Mutating a nanobody against UvrABC system protein C

The target is UvrABC system protein C from Gammaproteobacteria.

Target sequence: MSDQFDAKAFLKTVTSQPGVYRMYDAGGTVIYVGKAKDLKKRLSSYFRSNLASRKTEALVAQIQQLM

Starting nanobody, numbered sequentially rather than by an antibody scheme: EVQLVESGGGVVQPGGSLRLSCAASGFTSSIYVDYWYRQAAGIERELIASIDIFGSTDYVDSVKGRFTISRDNSENTMYLQMNSLRAEDTGLYYCARFTLSRVGPLLRIFDLRFYWGQGTLVTVSS

Backbone model:
């Protein structure tokens, strides 16, 4: 419950403005750098538990290949 | 140090049950999605279940109705309850966590990181 509440508060503070995100593999290497016009929208899309999402599947497959 | 440690793997008969655990430690991010993956010999790792920070879950069709992912936030532990096990469920089971972290005081740079556990072996055999 407290972790879920903290997550809601954190997501509310994520800006809807342009910004950059960096994806790392398990060894600490940057494997992808993305730019978004709406950071909140873009980042929220990665943290859904929808396994049928093509965006999430493609990203996970790319991370797995680098393992 | 950030760590994911699986446990609960073992040998079980077809039709049996196992409960896997994934203990998380050292994480500072409060935004993440947890996953279970499995890998049979000679095959790529397969994503099988997910649970987000809001408790929403999803499963691939091959395990739907048989496996249940859950999380106990007070113990920083995720679980996979596996029922009605079949020979094709045999493999190494990995937990994983995908995290979001803010870089510095600026709200415009974020890091996304994927972490793996070491794996726990599940063998379904008569």
């Amino acid at each position: 419950m407290s972790d879920q509440f903290d997550a809601k508060a954190f997501l509310k503070t994520v800006t809807s403005q342009p910004g950059v995100y960096r994806m790392y593999d398990a060894g600490g290497t940057v494997i992808y750098v993305g730019k978004a016009k709406d950071l909140k929208k873009r980042l929220s899309s990665y943290f859904r538990s929808n396994l049928a999402s093509r965006k999430t599947e493609a990203l996970v497959a790319q991370i797995q290949q680098l393992m | 140090e950030v760590q994911l440690v699986e446990s609960g793997g073992g040998v079980v008969q077809p039709g049996g049950s196992l409960r896997l655990s994934c203990a998380a430690s050292g994480f500072t991010s409060s935004i993440y999605v947890d996953y279970w993956y499995r890998q049979a010999a000679g095959i790529e790792r397969e994503l099988i279940a997910s649970i987000d920070i809001f408790g929403s879950t999803d499963y691939v069709d091959s395990v739907k109705g048989r496996f249940t992912i859950s999380r106990d936030n007070s113990e920083n532990t995720m679980y996979l309850q596996m029922n009605s096990l079949r020979a094709e469920d045999t493999g190494l089971y990995y937990c994983a966590r995908f995290t979001l972290s803010r870089v510095g005081p600026l709200l415009r740079i974020f890091d996304l990181r994927f972490y793996w556990g070491q794996g726990t072996l599940v063998t379904v055999s008569s």

All structures and effects on binding described here are computed, and none has been tested by experiment.

The first round introduces Y35V+R113I, in the binder's CDR1 and CDR3 loops. The starting design, which serves as the parent, cannot be placed reliably on the target, so its residues have no assignable contacts. Predicted binding is essentially unchanged, and the mutations are dropped. In the variant's model, I113 rests against target Y24, while V35 finds no consistent partner.

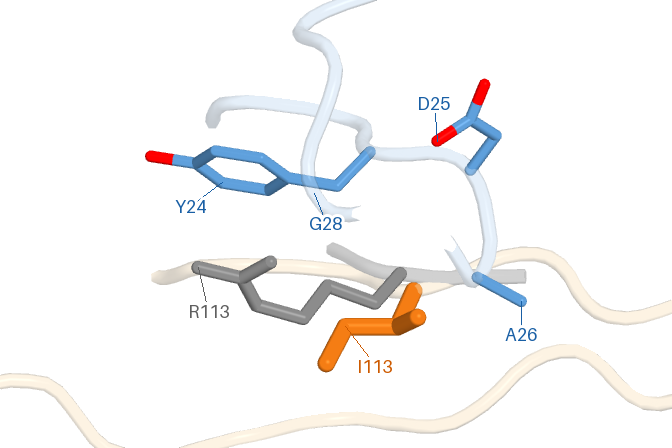
R113I near target Y24, D25, A26 and G28, with the old side chain gray, the new one orange and target residues blue. In every panel, a dashed line is a polar contact in that particular model; a bond that most other predictions lack is treated as absent in the text.

Round two, Y32F, removes the hydroxyl from a CDR1 tyrosine with no known partner. The change is predicted to be neutral and is not kept. F32 only grazes target F47, probably too lightly to anchor the nanobody.

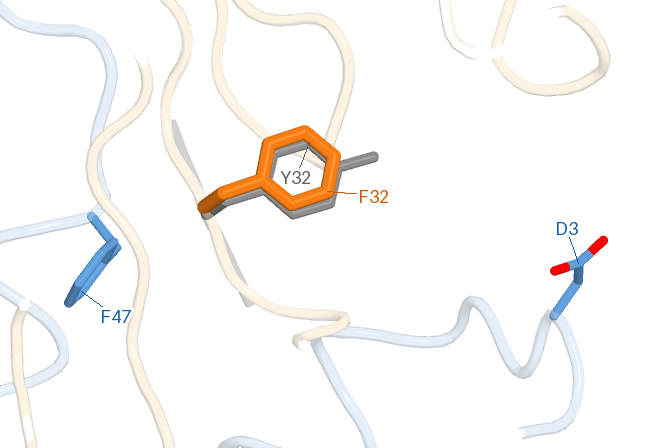
Y32F with target D3 and F47.

In round three, F114Y adds a hydroxyl to a CDR3 ring whose contacts are likewise undefined. Predicted binding stays about the same, and the parent stands. The variant also lacks a reliable placement, leaving no contacts to interpret.

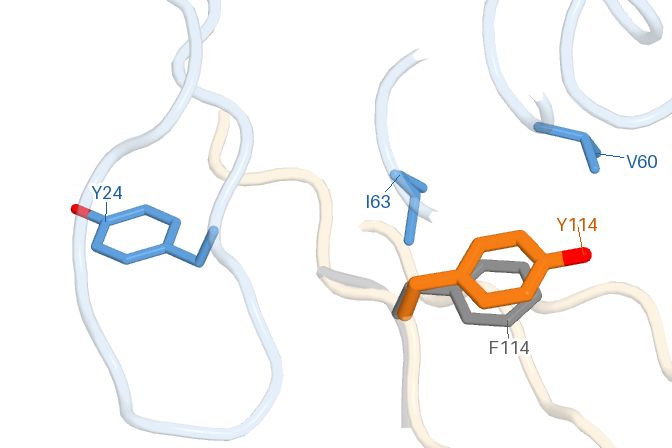
F114Y with target Y24, V60 and I63.

Round four trims a methyl group from CDR2 of the unplaced parent with T57S. This is predicted to be neutral and is set aside. S57 brushes target S49, a marginal contact that seems to add little.

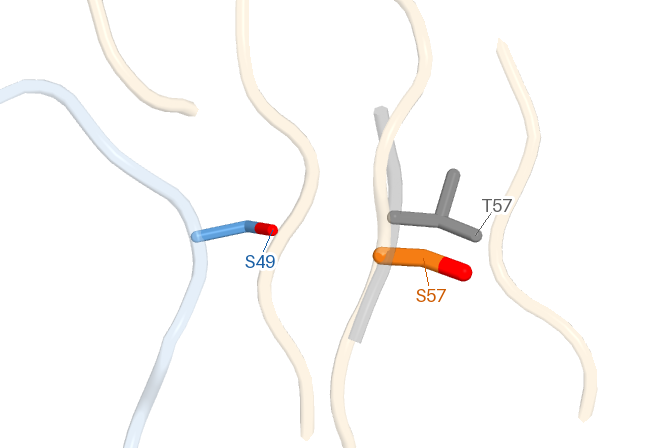
T57S with target S49.

Round five combines F54L+F110Y+D111E, exchanging a CDR2 ring for an aliphatic side chain while adding a hydroxyl and lengthening an acid in CDR3. None of the old residues has established contacts. Predicted binding is reduced, so the parent is retained. With neither design docked convincingly, the loss has no structural explanation and cannot be traced to one mutation.

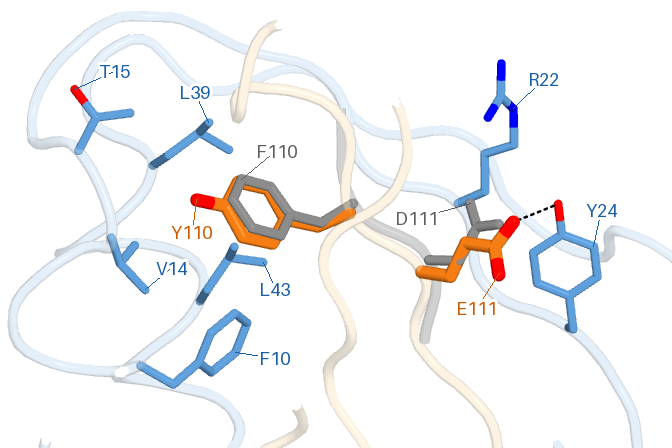
F110Y+D111E among target F10, V14, R22, Y24, L39 and L43.

Round six tries S56E+D58S+F98L, again at positions without defined partners. It moves a negative charge along CDR2 and removes a ring from CDR3. Predicted binding shows no appreciable change, and the set is discarded. How this variant meets the target remains uncertain.

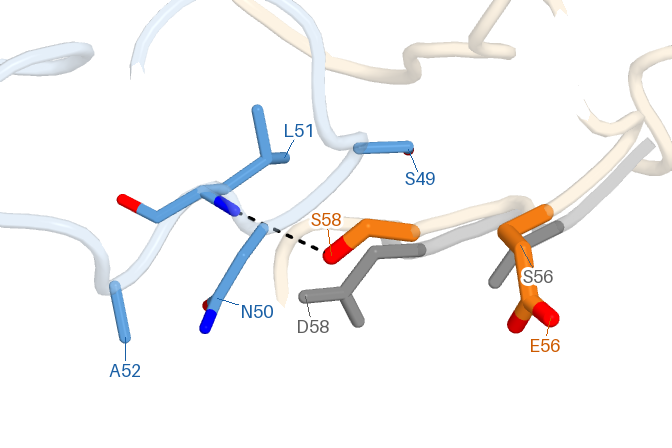
S56E+D58S with target S49, N50, L51 and A52.

Round seven alters two neighbors in CDR2 of the unplaced parent. D52N+I53P turns an acid into a neutral amide and an isoleucine into a proline. Predicted binding is greatly improved, and the variant becomes the parent. The nanobody now has a defined position, with P53 against F47 on a target helix and N52 lightly touching target F47, R48 and S49. Proline restricts the backbone and offers a compact ring to an aromatic face, so it may both shape the loop and seat it. Losing the charge beside a hydrophobic surface could also help, and this round does not separate the two effects.

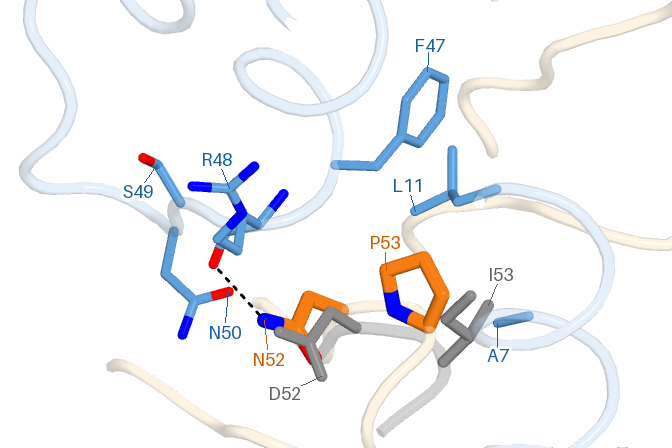
D52N+I53P with target A7, L11, F47, R48 and S49.

Round eight makes F54L+R108G. In the parent, F54 of CDR2 lies against target A7, K8, L11 and R48, while R108 of CDR3 forms a backbone-to-backbone hydrogen bond with V20 in a target strand. The pair is predicted to be strongly deleterious and is rejected. L54 holds no steady contact, although G108 preserves the backbone bond and binder D111 gains a hydrogen bond to target Y24. Leucine may be unable to cover the helical surface that the ring spans, and glycine may loosen CDR3. Either could account for the loss.

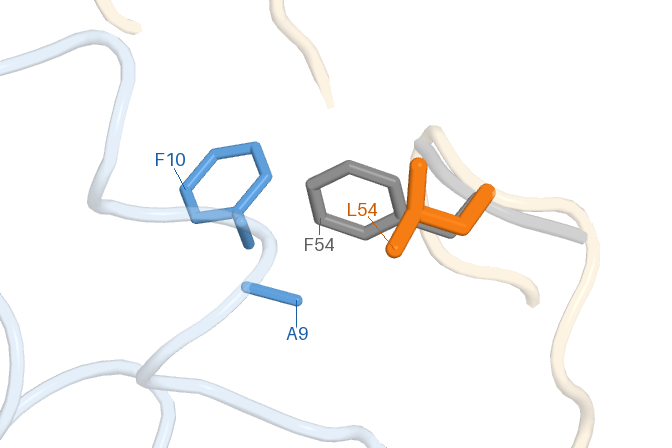
F54L with target A9 and F10, the old binder superimposed on the new pose.

Round nine enlarges a CDR1 side chain with I31F. The isoleucine sits in a hydrophobic patch formed by target A7, F10, L11 and F47. Predicted binding is improved, and F31 is carried forward. The phenylalanine meets the same residues, suggesting that its larger, flat surface fills the patch more fully. Elsewhere, binder Y37 now contacts target V60, binder S50 hydrogen-bonds to the backbone of target S49, and binder N52 settles against that serine. Part of the benefit may therefore come from better seating of the whole nanobody.

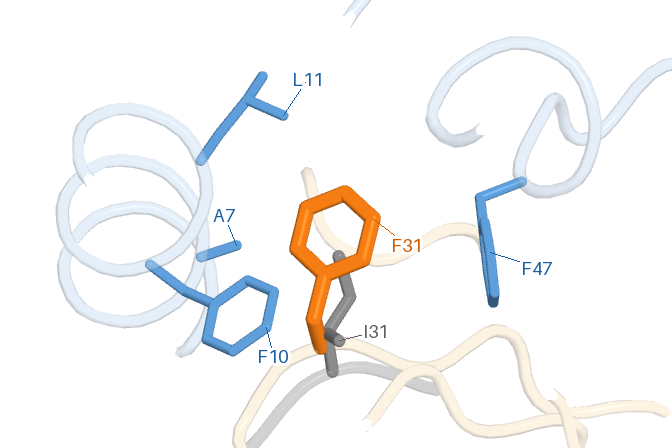
I31F among target A7, F10, L11 and F47.

Round ten applies P53W+D58V+R108Y. In CDR2, P53 contacts target F47, and D58 lies along target S49, N50 and L51, hydrogen-bonding to the L51 backbone. In CDR3, R108 rests against target Q17 and hydrogen-bonds to it and to the backbones of P18 and V20. Predicted binding is sharply reduced, leaving the parent in place. W53 meets target A7 instead of F47, V58 retains only S49, and Y108 keeps only the backbone bond to V20. Binder Y37 also loses target V60, and binder L47 and S50 lose target L51. Lost hydrogen bonds and a bulky replacement for proline are both plausible causes.

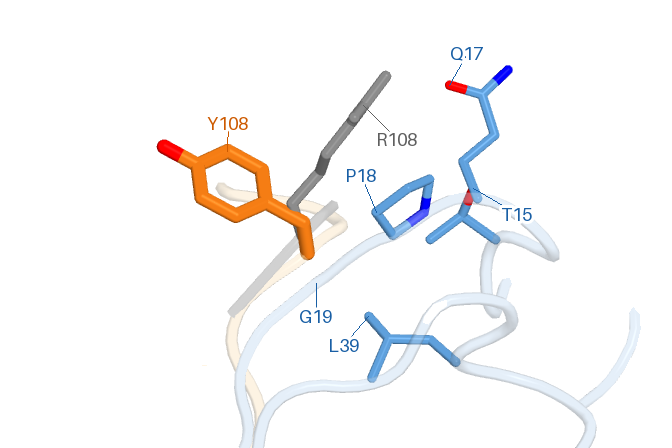
R108Y with target T15, Q17, P18, G19 and L39.

Round eleven makes P53I alone, restoring the original isoleucine where proline meets target F47. The reversion is predicted to be highly deleterious, and proline stays. I53 contacts target A7 instead, and a new contact between binder F110 and target F10 does not compensate. This isolates the importance of P53. Since isoleucine is also nonpolar, proline's shape or backbone constraint probably matters more than hydrophobicity, which fits the similar shift seen with tryptophan.

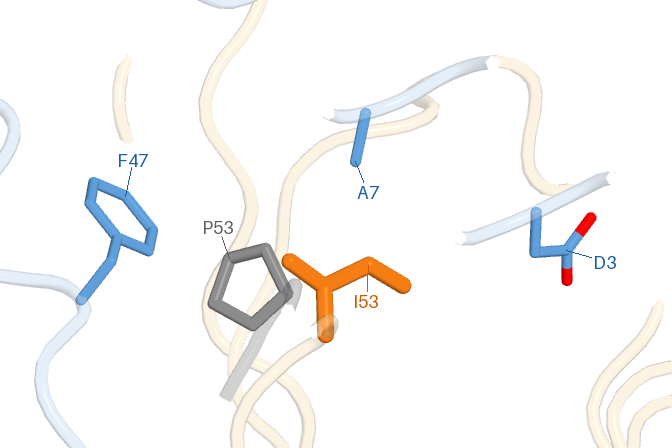
P53I with target D3, A7 and F47.

Round twelve introduces N52Y+L107P+I109E. N52 in CDR2 contacts target S49; in CDR3, L107 skims target T15 and L39, and I109 leans on target V20. The combination is predicted to be beneficial and becomes the parent. Y52 spreads across target F47, R48 and S49, while P107 and E109 keep their predecessors' contacts. Binder F54 gains contact with target L11, and binder R102 reaches target T13 and hydrogen-bonds to its backbone. In exchange, binder Y37 and L47 lose target V60 and L51, respectively, and binder S50 loses its bond to target S49. Broader coverage by tyrosine, a stiffer CDR3 or a more polar residue at 109 could each contribute.

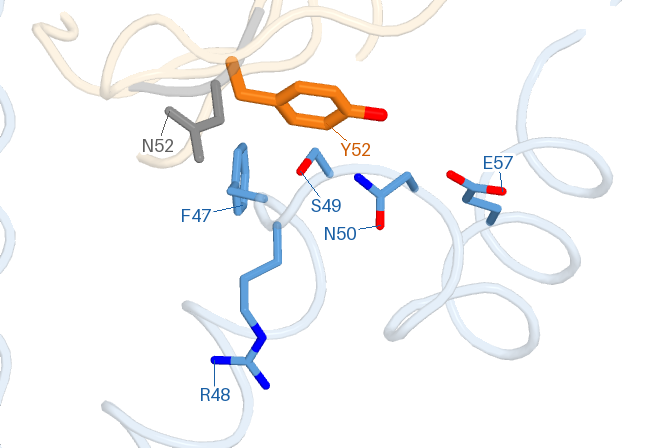
N52Y with target F47, R48, S49, N50 and E57.

Round thirteen tests Y35Q+R113M. Y35 in CDR1 makes only glancing contact with target V60 and Q64, and R113 in CDR3 lies against target Y24. Predicted binding is greatly reduced, and both mutations are dropped. The nanobody can no longer be placed reliably. Tyrosine may support the surrounding loops, or arginine may suit the target's aromatic ring, but there are no new contacts to decide the matter.

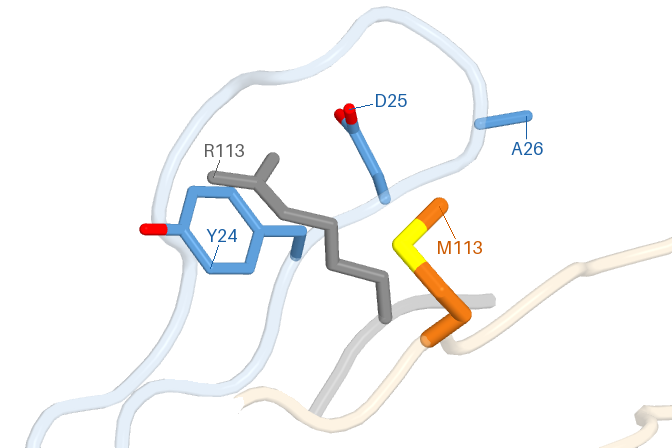
R113M with target Y24, D25 and A26.

Round fourteen brings in Y52N+D58S+E109T. In the parent's CDR2, Y52 covers target F47, R48 and S49 and D58 just reaches target N50, while E109 in CDR3 contacts target V20. The set is predicted to be deleterious and is not adopted. N52 touches the tyrosine's partners only faintly, S58 rests against N50, and T109 stays on V20. Binder Y37 loses a hydrogen bond to target Q64 as binder W116 gains contact with it. Thinner packing at 52 is one candidate cause, but the three changes are confounded.

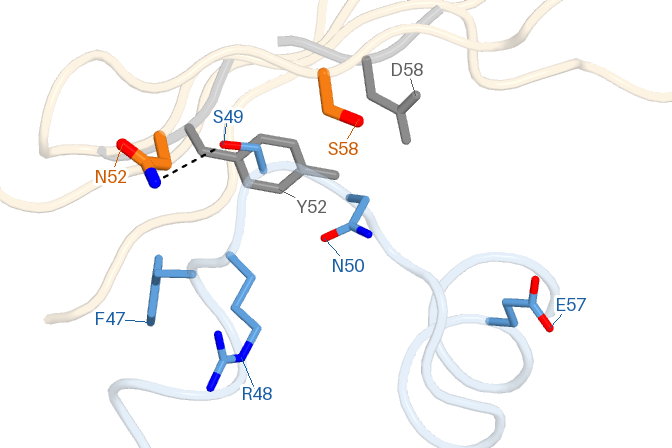
Y52N+D58S with target F47, R48, S49, N50 and E57.

Round fifteen makes only Y52N+D58S, replacing the same residues along target F47 to N50 while keeping binder E109. Predicted binding is about unchanged, and the parent is retained. N52 contacts target S49, and S58 hydrogen-bonds to that residue's backbone while lying against it and L51. Binder R71 gains a salt bridge to target D3, binder L47 and W116 meet target L51 and Q64, respectively, and binder F54 loses target L11. The gains may offset removal of the tyrosine. The comparison also implicates E109T in the previous loss, at least in this background. Both side chains reach target V20, so that contact does not explain the preference.

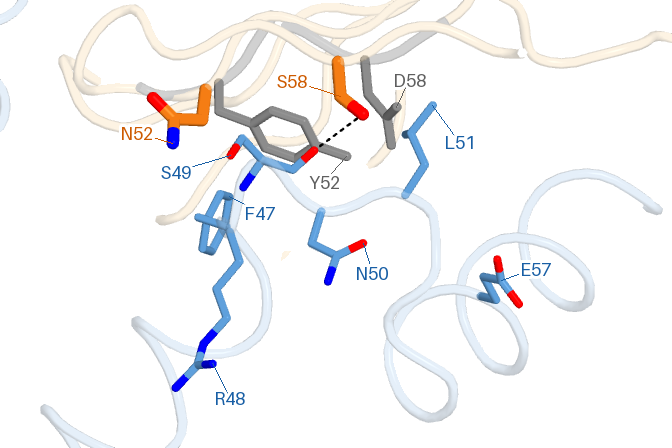
Y52N+D58S with target F47, R48, S49, N50 and L51.

Round sixteen combines Y52N+P53I+R108H. The two CDR2 residues share target F47, with Y52 extending to R48 and S49, while R108 in CDR3 engages target Q17 and the V20 backbone. Predicted binding is reduced, so none is kept. N52 retains only S49, I53 again turns to target A7, and H108 keeps the backbone bond but loses Q17. Binder S50 and D58 gain hydrogen bonds to the backbones of target S49 and L51, respectively, which may soften the loss. P53I is a likely contributor, given its effect alone.

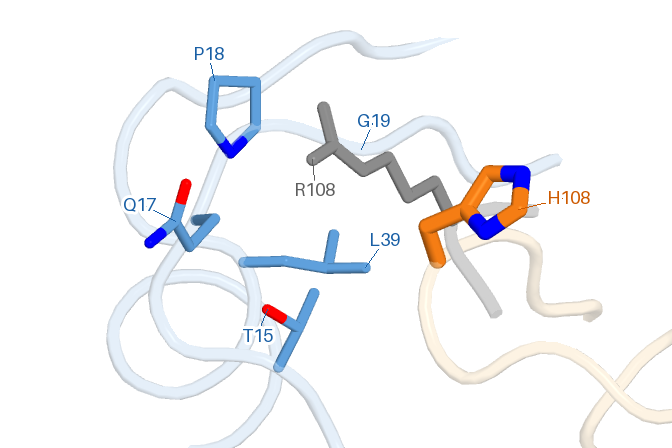
R108H with target T15, Q17, P18, G19 and L39.

Round seventeen lengthens two small polar residues with S56M+T99K. S56 in CDR2 hydrogen-bonds to target S49, and T99 in CDR3 lies at the fringe of target F47. The pair is predicted to be strongly deleterious, and the parent stands. M56 merely brushes S49, K99 remains marginal at F47, and binder Y37 loses its hydrogen bond to target Q64. The missing serine hydroxyl may be responsible, as may a long, charged lysine near the hydrophobic center of the interface.

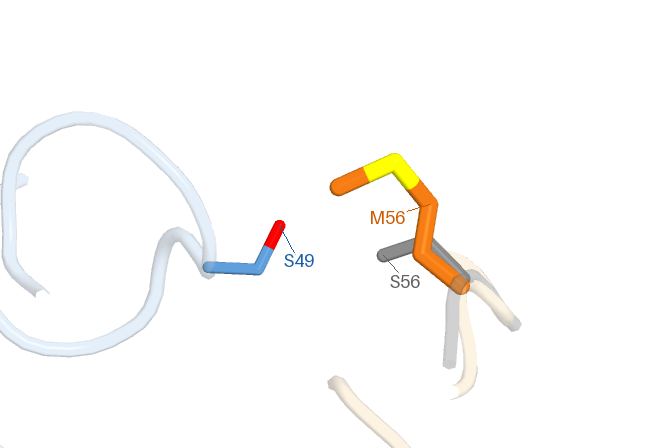
S56M with target S49.

The best design is the one from round twelve, which differs from the start by I31F+D52Y+I53P+L107P+I109E. Its predicted binding is greatly improved over the starting nanobody, although confidence in the modeled interface is only moderate.

Final sequence: EVQLVESGGGVVQPGGSLRLSCAASGFTSSFYVDYWYRQAAGIERELIASIYPFGSTDYVDSVKGRFTISRDNSENTMYLQMNSLRAEDTGLYYCARFTLSRVGPLPREFDLRFYWGQGTLVTVSS

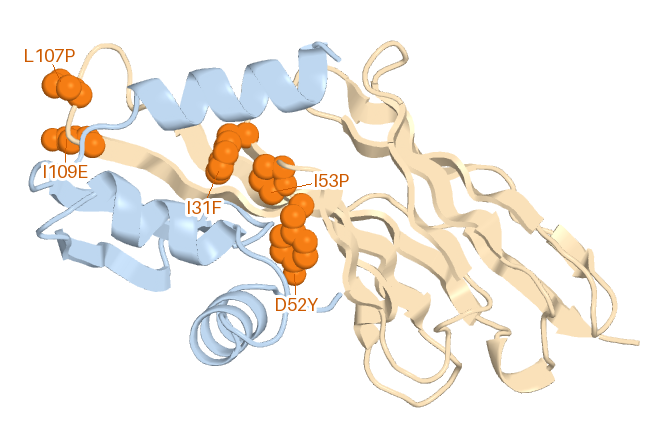
The final complex, with the target pale blue, the binder pale orange and side chains that differ from the start as orange spheres.

The predictions favor a binder that covers the hydrophobic helical surface around target A7, F10, L11 and F47. The clearest preferences, each supported by a single mutation, are phenylalanine at binder position 31 and proline at 53. Binder V33, Y52, F98 and L100 also gather around target F47, and the ring of binder F54 covers target A7, K8 and L11. Tyrosine suits position 52, though asparagine does about as well when paired with serine at 58.

The models also favor a CDR3 that pairs with the target strand, using the backbones of binder R108, F110 and L112 to bond to target V20, R22 and Y24, with large nonpolar side chains at 110 and 112. Polar contacts complete the interface: binder R108 with target Q17, R102 with target T13, D111 with target Y24, S56 with target S49, and framework Y37 with target Q64. Glutamate appears preferable to threonine at 109.

The change most clearly disfavored is replacing binder P53 with a bulkier hydrophobic residue. On the weaker evidence of combined mutations, the predictions also argue against shrinking F54, giving up R108, replacing Y35 and R113 together, and putting long side chains at 56 and 99.